Target, a UPF0033 domain-containing protein from Hyphomicrobiales: MTDQAFDHLLDTSGLKCPLPVIRARKLIRTMPSGTRLKIICTDPLAEIDIPHMAATDGHKLMGKGREGDQLWYTLQTA

Starting nanobody, numbered sequentially along its chain: DVQLVESGGGLVQAGGSLRLSCAASGFTFSSYDMYWGRQAPGKGREWVSGIDGGGIAKAYASSVKGRFTISRDNAKNTLYLQMNNLKPEDTALYYCVKDALPSDDYGYASPDDDYWGQGTQVTVSS

The predicted pose of the binder on its target:
């Protein structure tokens, strides 16, 4: 699947949940509303945590996928 | 007491490379997320790249992804930015920035509370 356009990339490969969500939330607070953020994760629990964070915080989950051992998510920030 | 001293800037031709360094003191370096910001002449400050305290999670603005690489050496209290394939639009004063809160602190802090160094100038000629 083709990568979606993004304004920022956050690579959390090697981090276990909840650290990817914590890092994403900290980064997002520096961004204007509407910023497109691509997040890369290797912990399989990210499949639960990242969509849950997006829903809780009001971000739109624009896409998701897998490339090898990496899971990726594209959000548009509230 | 916090001190961030950037170095490694200079004049370089388009397509060239520079490596920026930031020597940090006055805080437990490994406990804080760090990032690079930049300010081009007559423009506002722009976030460029960030790295967590452990050096594992890394983030980039899309305009520099694939050309810039952030890293840190926690034993030397030093943050780095390797800049490759430089373009004239990369011309700016580059700042080392310390996050206001420790990496493992999910508490609320305004981005205005981050600590900025004095900057190092990068000029890319066409």
């Amino acid at each position: 699947m083709t990568d979606q356009a993004f304004d920022h990339l956050l690579d959390t490969s090697g981090l276990k949940c909840p650290l990817p969500v914590i890092r994403a939330r900290k980064l997002i607070r520096t961004m204007p509303s509407g910023t497109r953020l691509k997040i890369i994760c290797t912990d399989p629990l990210a499949e639960i945590d990242i969509p849950h964070m997006a829903a809780t915080d009001g971000h739109k989950l624009m896409g998701k996928g897998r490339e090898g051992d990496q899971l990726w998510y594209t959000l548009q920030t509230a | 007491d916090v001190q961030l001293v950037e170095s490694g800037g200079g004049l370089v031709q388009a397509g060239g490379s520079l490596r920026l360094s930031c020597a940090a003191s006055g805080f437990t370096f490994s406990s804080y997320d760090m990032y690079w910001g930049r300010q081009a002449p007559g423009k506002g400050r722009e976030w460029v790249s960030g790295i967590d305290g452990g050096g594992i999670a890394k983030a980039y603005a899309s305009s520099v992804k694939g050309r810039f690489t952030i890293s840190r050496d926690n034993a030397k209290n030093t943050l780095y930015l390797q800049m490759n394939n430089l373009k004239p639009e990369d011309t700016a004063l580059y700042y080392c920035v310390k996050d206001a809160l420790p990496s493992d602190d999910y508490g609320y802090a305004s981005p205005d509370d981050d600590y900025w160094g004095q900057g190092t100038q990068v000029t890319v000629s066409s």

All structures and binding outcomes here are computed predictions, and none has been measured experimentally.

## Mutant 1

D33Q/A57S/Y106F is predicted to bind worse than the starting design. Originally, Asp33 in CDR1 forms a salt bridge with target Lys26, Ala57 in CDR2 rests against target Thr12, and Tyr106 in CDR3 meets target Ile22. The swaps remove a charge, add a hydroxyl and delete another, but the mutant cannot be placed reliably, so their effects remain unresolved.

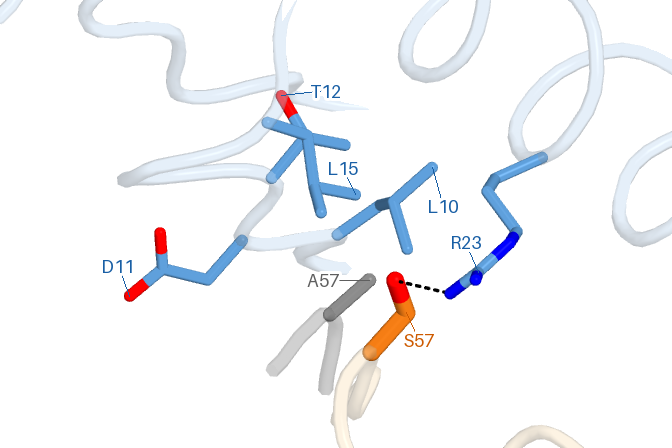
A57S near target Thr12 and Arg23, with the old side chain gray, the new one orange and target residues blue. The close-ups each come from a single predicted structure, whose polar contacts are dashed; the text follows the consensus of the predictions, so the two can differ.

## Mutant 2

With I56T/K58R in CDR2, the modelled interaction gets weaker. Ile56 lies against Leu15 in a target loop, and Lys58 makes a backbone-to-backbone hydrogen bond with target Asp11. The new pose is uncertain, though smaller, polar threonine may suit a leucine neighbour poorly.

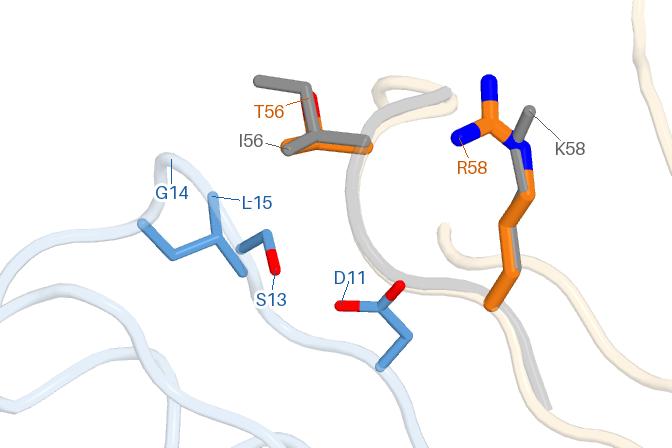
I56T/K58R with target Asp11 and Leu15.

## Mutant 3

G54D/P102D/A109Y is predicted to destabilize the complex. Gly54 in CDR2 has no lasting contact, while in CDR3 the backbones of Pro102 and Ala109 hydrogen-bond to target Lys26 and Arg29. No dependable pose emerges to show how the added charges or the bulky ring are accommodated.

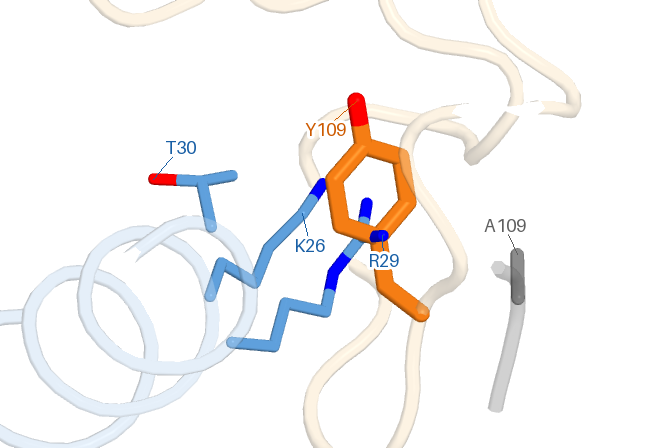
A109Y, overlaid on the earlier design's pose, with target Lys26, Arg29 and Thr30.

## Mutant 4

Predicted binding is worse for A57G/P102S/D105Y. The swaps remove the methyl group facing target Thr12, release proline's restraint on CDR3, and replace an aspartate that grazes target Lys26. Extra loop flexibility could be costly, but the binder's placement is too uncertain to tell.

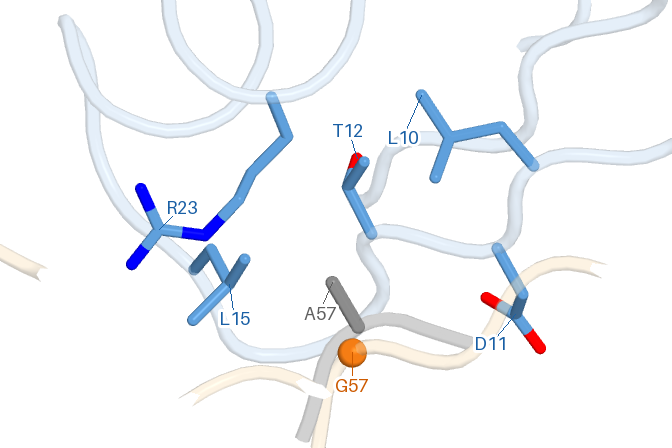
A57G with target Thr12, Leu15 and Arg23.

## Mutant 5

D33R/I56L weakens the modelled interaction. Arginine puts a positive charge where aspartate paired with target Lys26, and leucine reshapes the side chain touching target Leu15. Repulsion is plausible, although there is no trustworthy pose to confirm it.

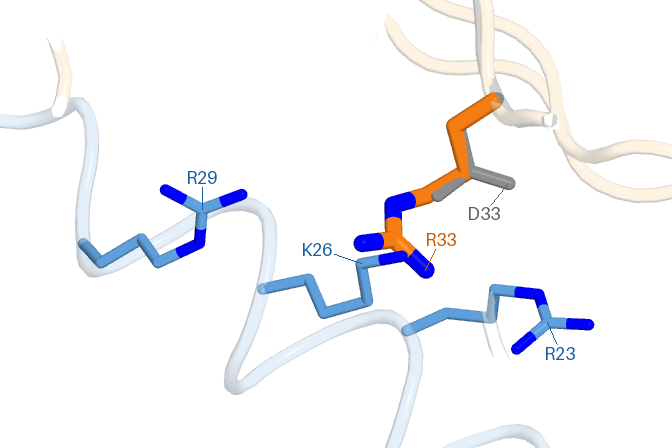
D33R, overlaid on the earlier design's pose, with target Arg23, Lys26 and Arg29.

## Mutant 6

D52P/A57S, both in CDR2, is expected to bind worse. Asp52 lies against Arg23 of the target helix and forms a salt bridge with it, which proline cannot do. Serine also adds polarity beside target Thr12. The mutant's position is again unresolved, and the starting design remains the best so far.

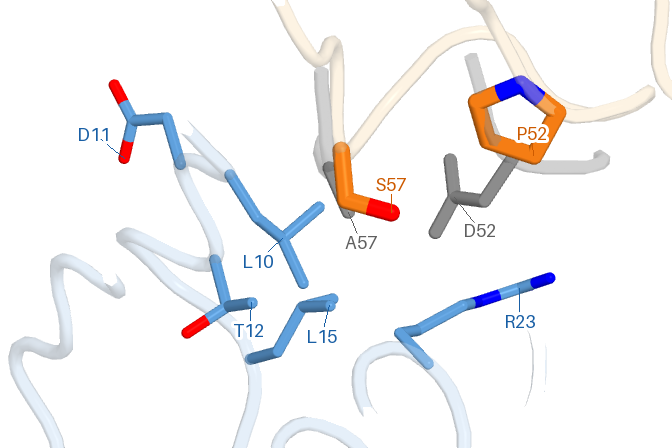
D52P/A57S with target Thr12, Leu15 and Arg23.

## Mutant 7

S103Y/A109G/D114S, all in CDR3, leaves predicted binding about the same. Tyr103 lies against target Arg23 in place of serine's backbone hydrogen bond. Gly109 only brushes target Arg29, and Ser114 loses aspartate's faint contact there. Binder Pro111 reaches target Thr30, but binder Asp99 loses its salt bridge with Arg29. Gains and losses may cancel, and the swaps are not kept.

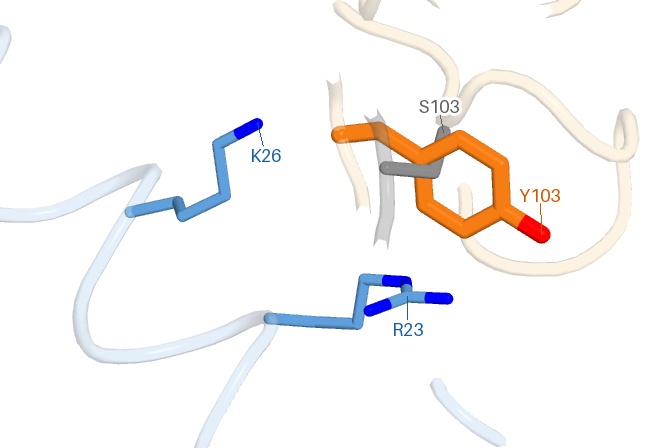
S103Y with target Arg23 and Lys26.

## Mutant 8

P102Q/G107E/A109G in CDR3 is predicted to stabilize the complex, and becomes the best design so far. Gln102 retains the backbone hydrogen bond to target Lys26, Glu107 makes no persistent contact, and Gly109 trades a backbone bond to target Arg29 for a light touch. Meanwhile, binder Asp104 gains a salt bridge with target Arg23. The benefit may be indirect, through a loop that presents its existing charges better.

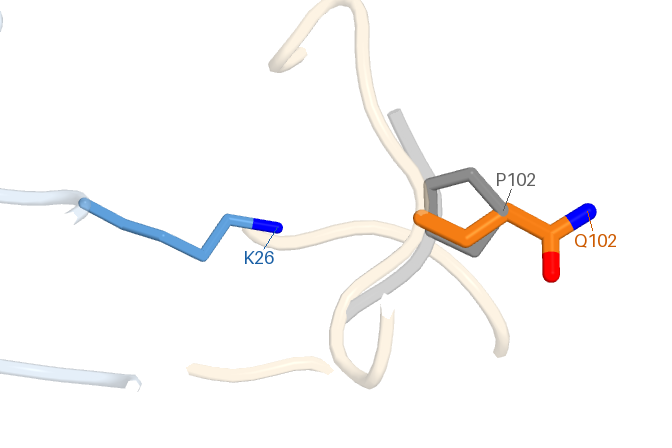
P102Q with target Lys26.

## Mutant 9

Adding Q102L/D105E makes the modelled interaction stronger, and both swaps are carried forward. Leu102 keeps the backbone bond to target Lys26. Glu105 gains its own backbone bond to that lysine, which aspartate only grazed, and binder Tyr106 now rests on target Arg25. These contacts suggest that CDR3 sits more closely along the helix.

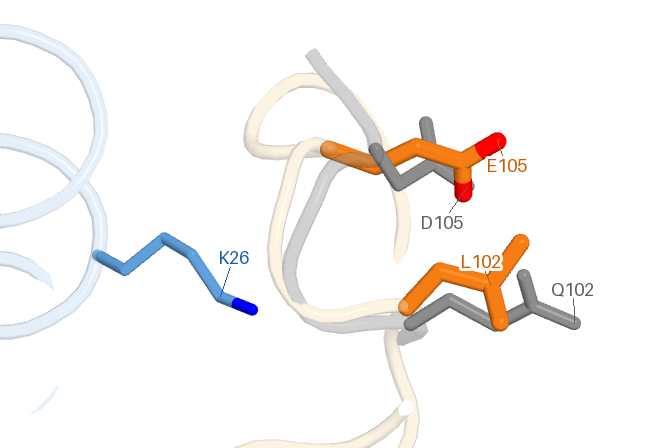
Q102L/D105E with target Lys26.

## Mutant 10

D52Q/S103Q/P111Q is predicted to bind far worse than mutant 9. Gln52 still touches target Arg23 but cannot form the salt bridge. Gln103 keeps serine's backbone bond to Arg23 but not to target Lys26, and Gln111 gives up proline's contact with target Thr30. Binder Asp114 also loses a salt bridge to target Arg29. A new pairing between binder Asp33 and Arg23 apparently cannot compensate.

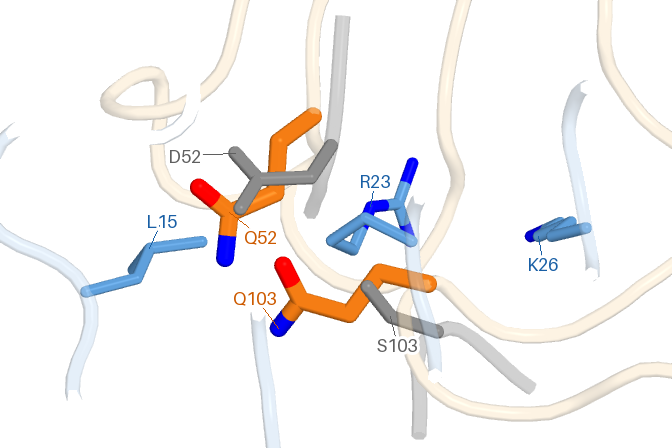
D52Q/S103Q with target Leu15, Arg23 and Lys26.

## Mutant 11

For I56F/D99S/D104E, the modelled interaction gets much weaker. Phe56 preserves the contact with target Leu15, and Glu104, like the aspartate before it here, only skims the helix. Ser99 in CDR3, however, loses the salt bridges to target Lys26 and Arg29, and binder Asp33 also parts from Lys26. Lost charge pairing is the likeliest explanation.

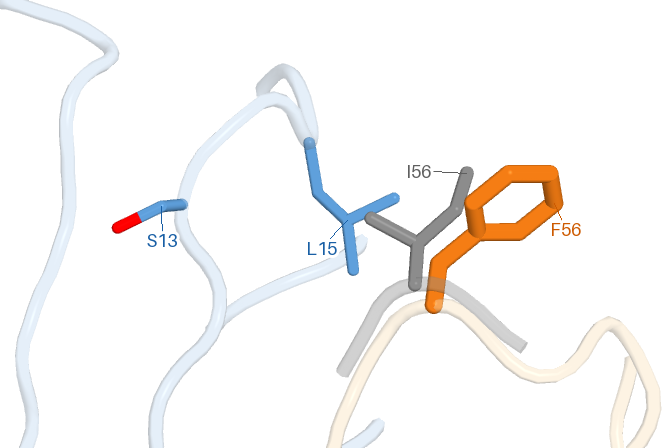
I56F with target Ser13 and Leu15.

## Mutant 12

K58G/D99S/L102I is predicted to destabilize the complex greatly. Gly58 and Ile102 retain their backbone bonds to target Asp11 and Lys26, and binder Leu101 gains contact with target Arg29. Ser99 offers Arg29 a hydrogen bond in place of aspartate's salt bridges, and binder Asp33 again releases Lys26. D99S is never tested alone, but the pattern suggests that a neutral hydroxyl cannot replace this charge.

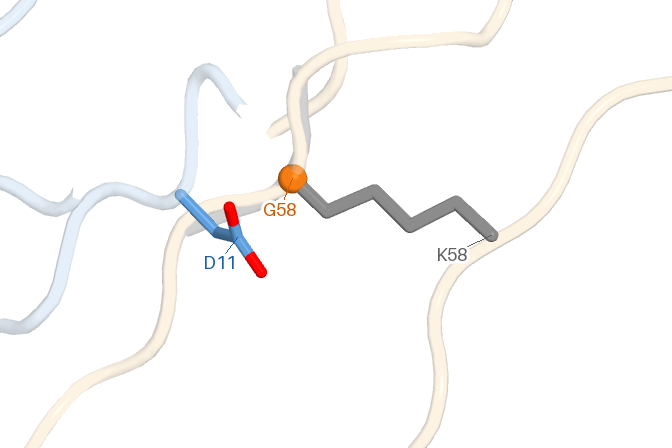
K58G with target Asp11.

## Mutant 13

S103D/D104E brings a large drop in predicted binding. Asp103 gains a salt bridge with target Arg23 but loses serine's backbone bond to target Lys26, while Glu104 drifts out of contact. Binder Ala57, Glu105 and Tyr106 lose contacts with target Thr12, Lys26 and Arg25, respectively. A new charge pair seems a poor trade for a disturbed fit around it.

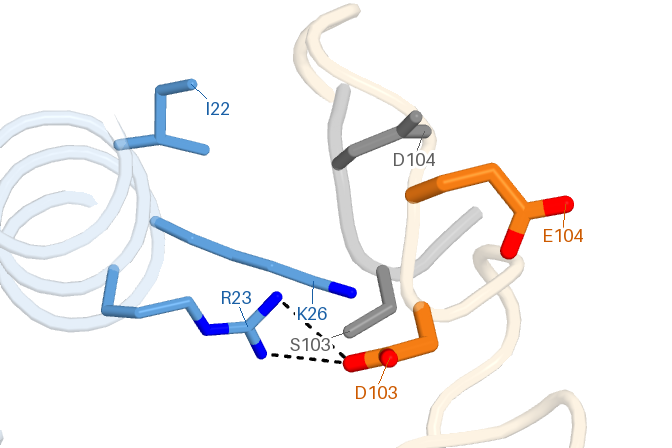
S103D/D104E with target Ile22, Arg23 and Lys26.

## Mutant 14

D52L/L101F/L102F is expected to bind much worse, leaving mutant 9 the best design so far. Leucine removes the charge that paired with target Arg23, and aromatic rings replace CDR3 leucines beside target Lys26 and Arg29. The pose is unreliable, but this is another setback involving loss of Asp52.

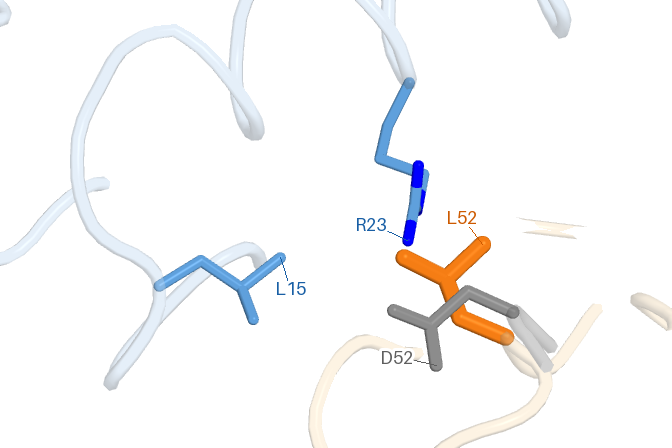
D52L with target Leu15 and Arg23.

## Mutant 15

With A59G/S103T/E105D, the modelled interaction gets stronger, giving a new best design so far. Thr103 keeps the backbone bond to target Arg23 and adds another hydrogen bond to it. Binder Tyr108 and Pro111 settle against target Arg25 and Arg29. These gains seem to outweigh several losses: Gly59 in CDR2 only brushes target Leu10, where alanine rested, and target Lys26 loses its backbone bonds from positions 103 and 105 and its salt bridge with binder Asp33.

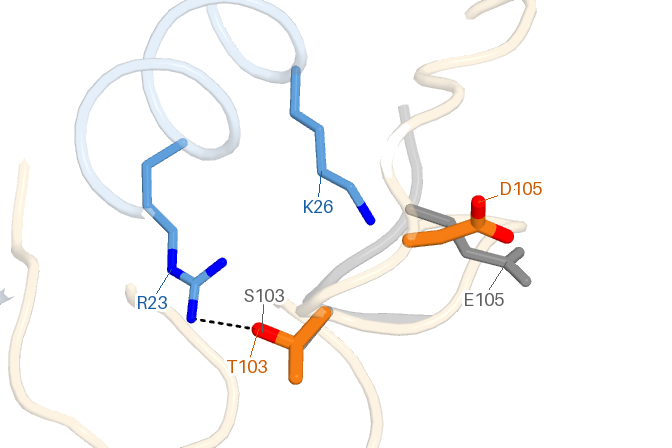
S103T/E105D with target Arg23 and Lys26.

## Mutant 16

D33V/T103D/G109Y is predicted to bind far worse than mutant 15. Val33 and Tyr109 make closer contact than their predecessors, with target Lys26 and Leu27 and with target Arg29, respectively. Yet Asp103 loses threonine's hydrogen bonds to target Arg23, and binder Tyr108 and Pro111 slip off Arg25 and Arg29. Framework Trp47 moves from Leu27 to target Thr30 and Met31, suggesting that the whole binder has shifted.

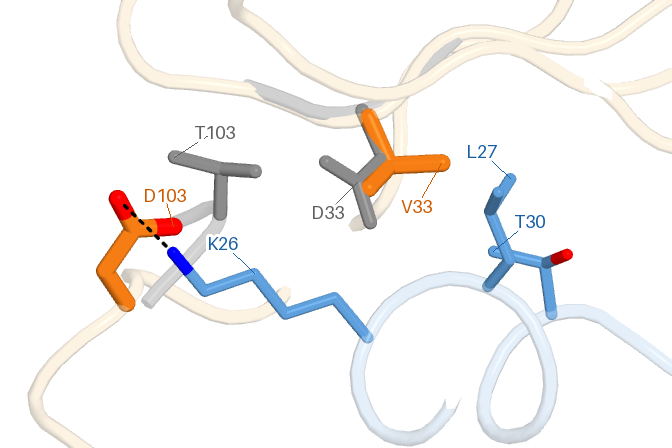
D33V/T103D with target Lys26, Leu27 and Thr30, the old binder overlaid on the new pose.

## Mutant 17

Y35S/G59A weakens the modelled interaction and is not kept. Ala59 restores contact with target Leu10, and binder Asp33 regains its salt bridge with target Lys26. However, Ser35 in CDR1 loses tyrosine's contact with target Thr30, while binder Pro111 and Asp114 let go of target Arg29. Since earlier best designs carried Ala59, the missing ring is the likelier cause.

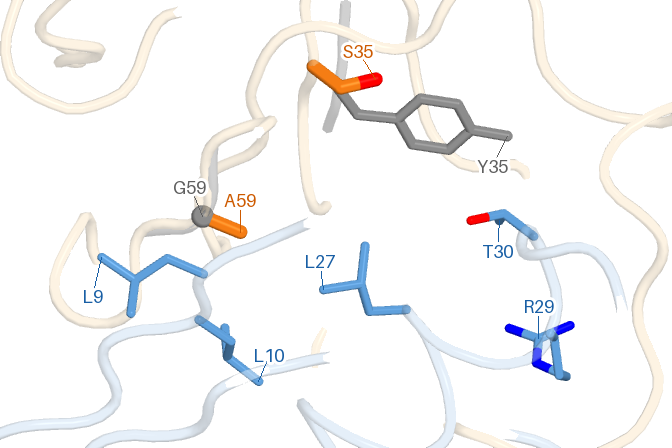
Y35S/G59A with target Leu10, Arg29 and Thr30.

## What the target asks of a binder

The best design overall is mutant 15, which carries A59G/P102L/S103T/G107E/A109G. It has a confidently modelled interface and is predicted to bind far better than the starting nanobody.

Its sequence: DVQLVESGGGLVQAGGSLRLSCAASGFTFSSYDMYWGRQAPGKGREWVSGIDGGGIAKGYASSVKGRFTISRDNAKNTLYLQMNNLKPEDTALYYCVKDALLTDDYEYGSPDDDYWGQGTQVTVSS

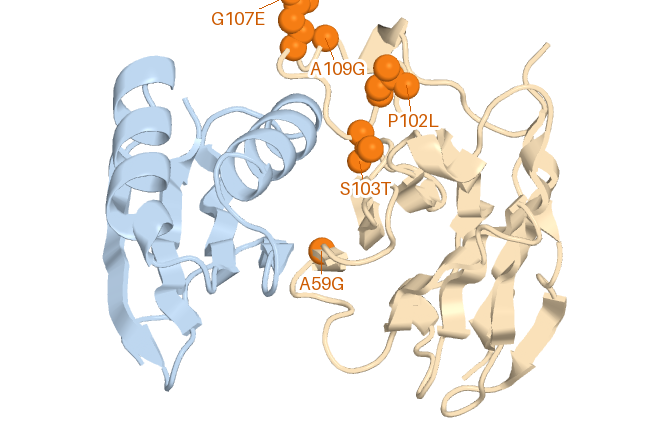
The whole final complex, with the target pale blue, the binder pale orange and side chains that differ from the start as orange spheres.

The predictions favor well-placed acidic side chains against the target's basic helix: binder Asp52 and Asp104 for Arg23, and Asp99 and Asp114 for Arg29. The Asp33 salt bridge to target Lys26 appears dispensable. Ring-bearing residues complete this face, with binder Tyr106, Tyr108 and Pro111 along target Ile22, Arg25, Lys26 and Arg29, and Tyr35 against Thr30. Within CDR3, the favored combination has leucine at 102, bonding through its backbone, a small hydroxyl side chain at 103 and glycine at 109.

Beside the helix, binder Lys58 and Tyr60 pair backbone to backbone with the target strand at Asp11 and Leu9, and hydrophobic Ile56 covers target Leu15. Framework Trp47 meets target His8 and Leu27, Ser62 meets Phe6 and Asp7, and Lys65 meets Leu9, although these framework positions are never varied.

Because swaps always come in groups, individual preferences remain inferences. The predictions argue against removing the charge at binder positions 52 or 99, lengthening Asp104, shrinking Tyr35, or placing tyrosine at 109. They also disfavor aspartate at 103, so even on this positively charged surface, an added acid seems useful only if the surrounding fit survives.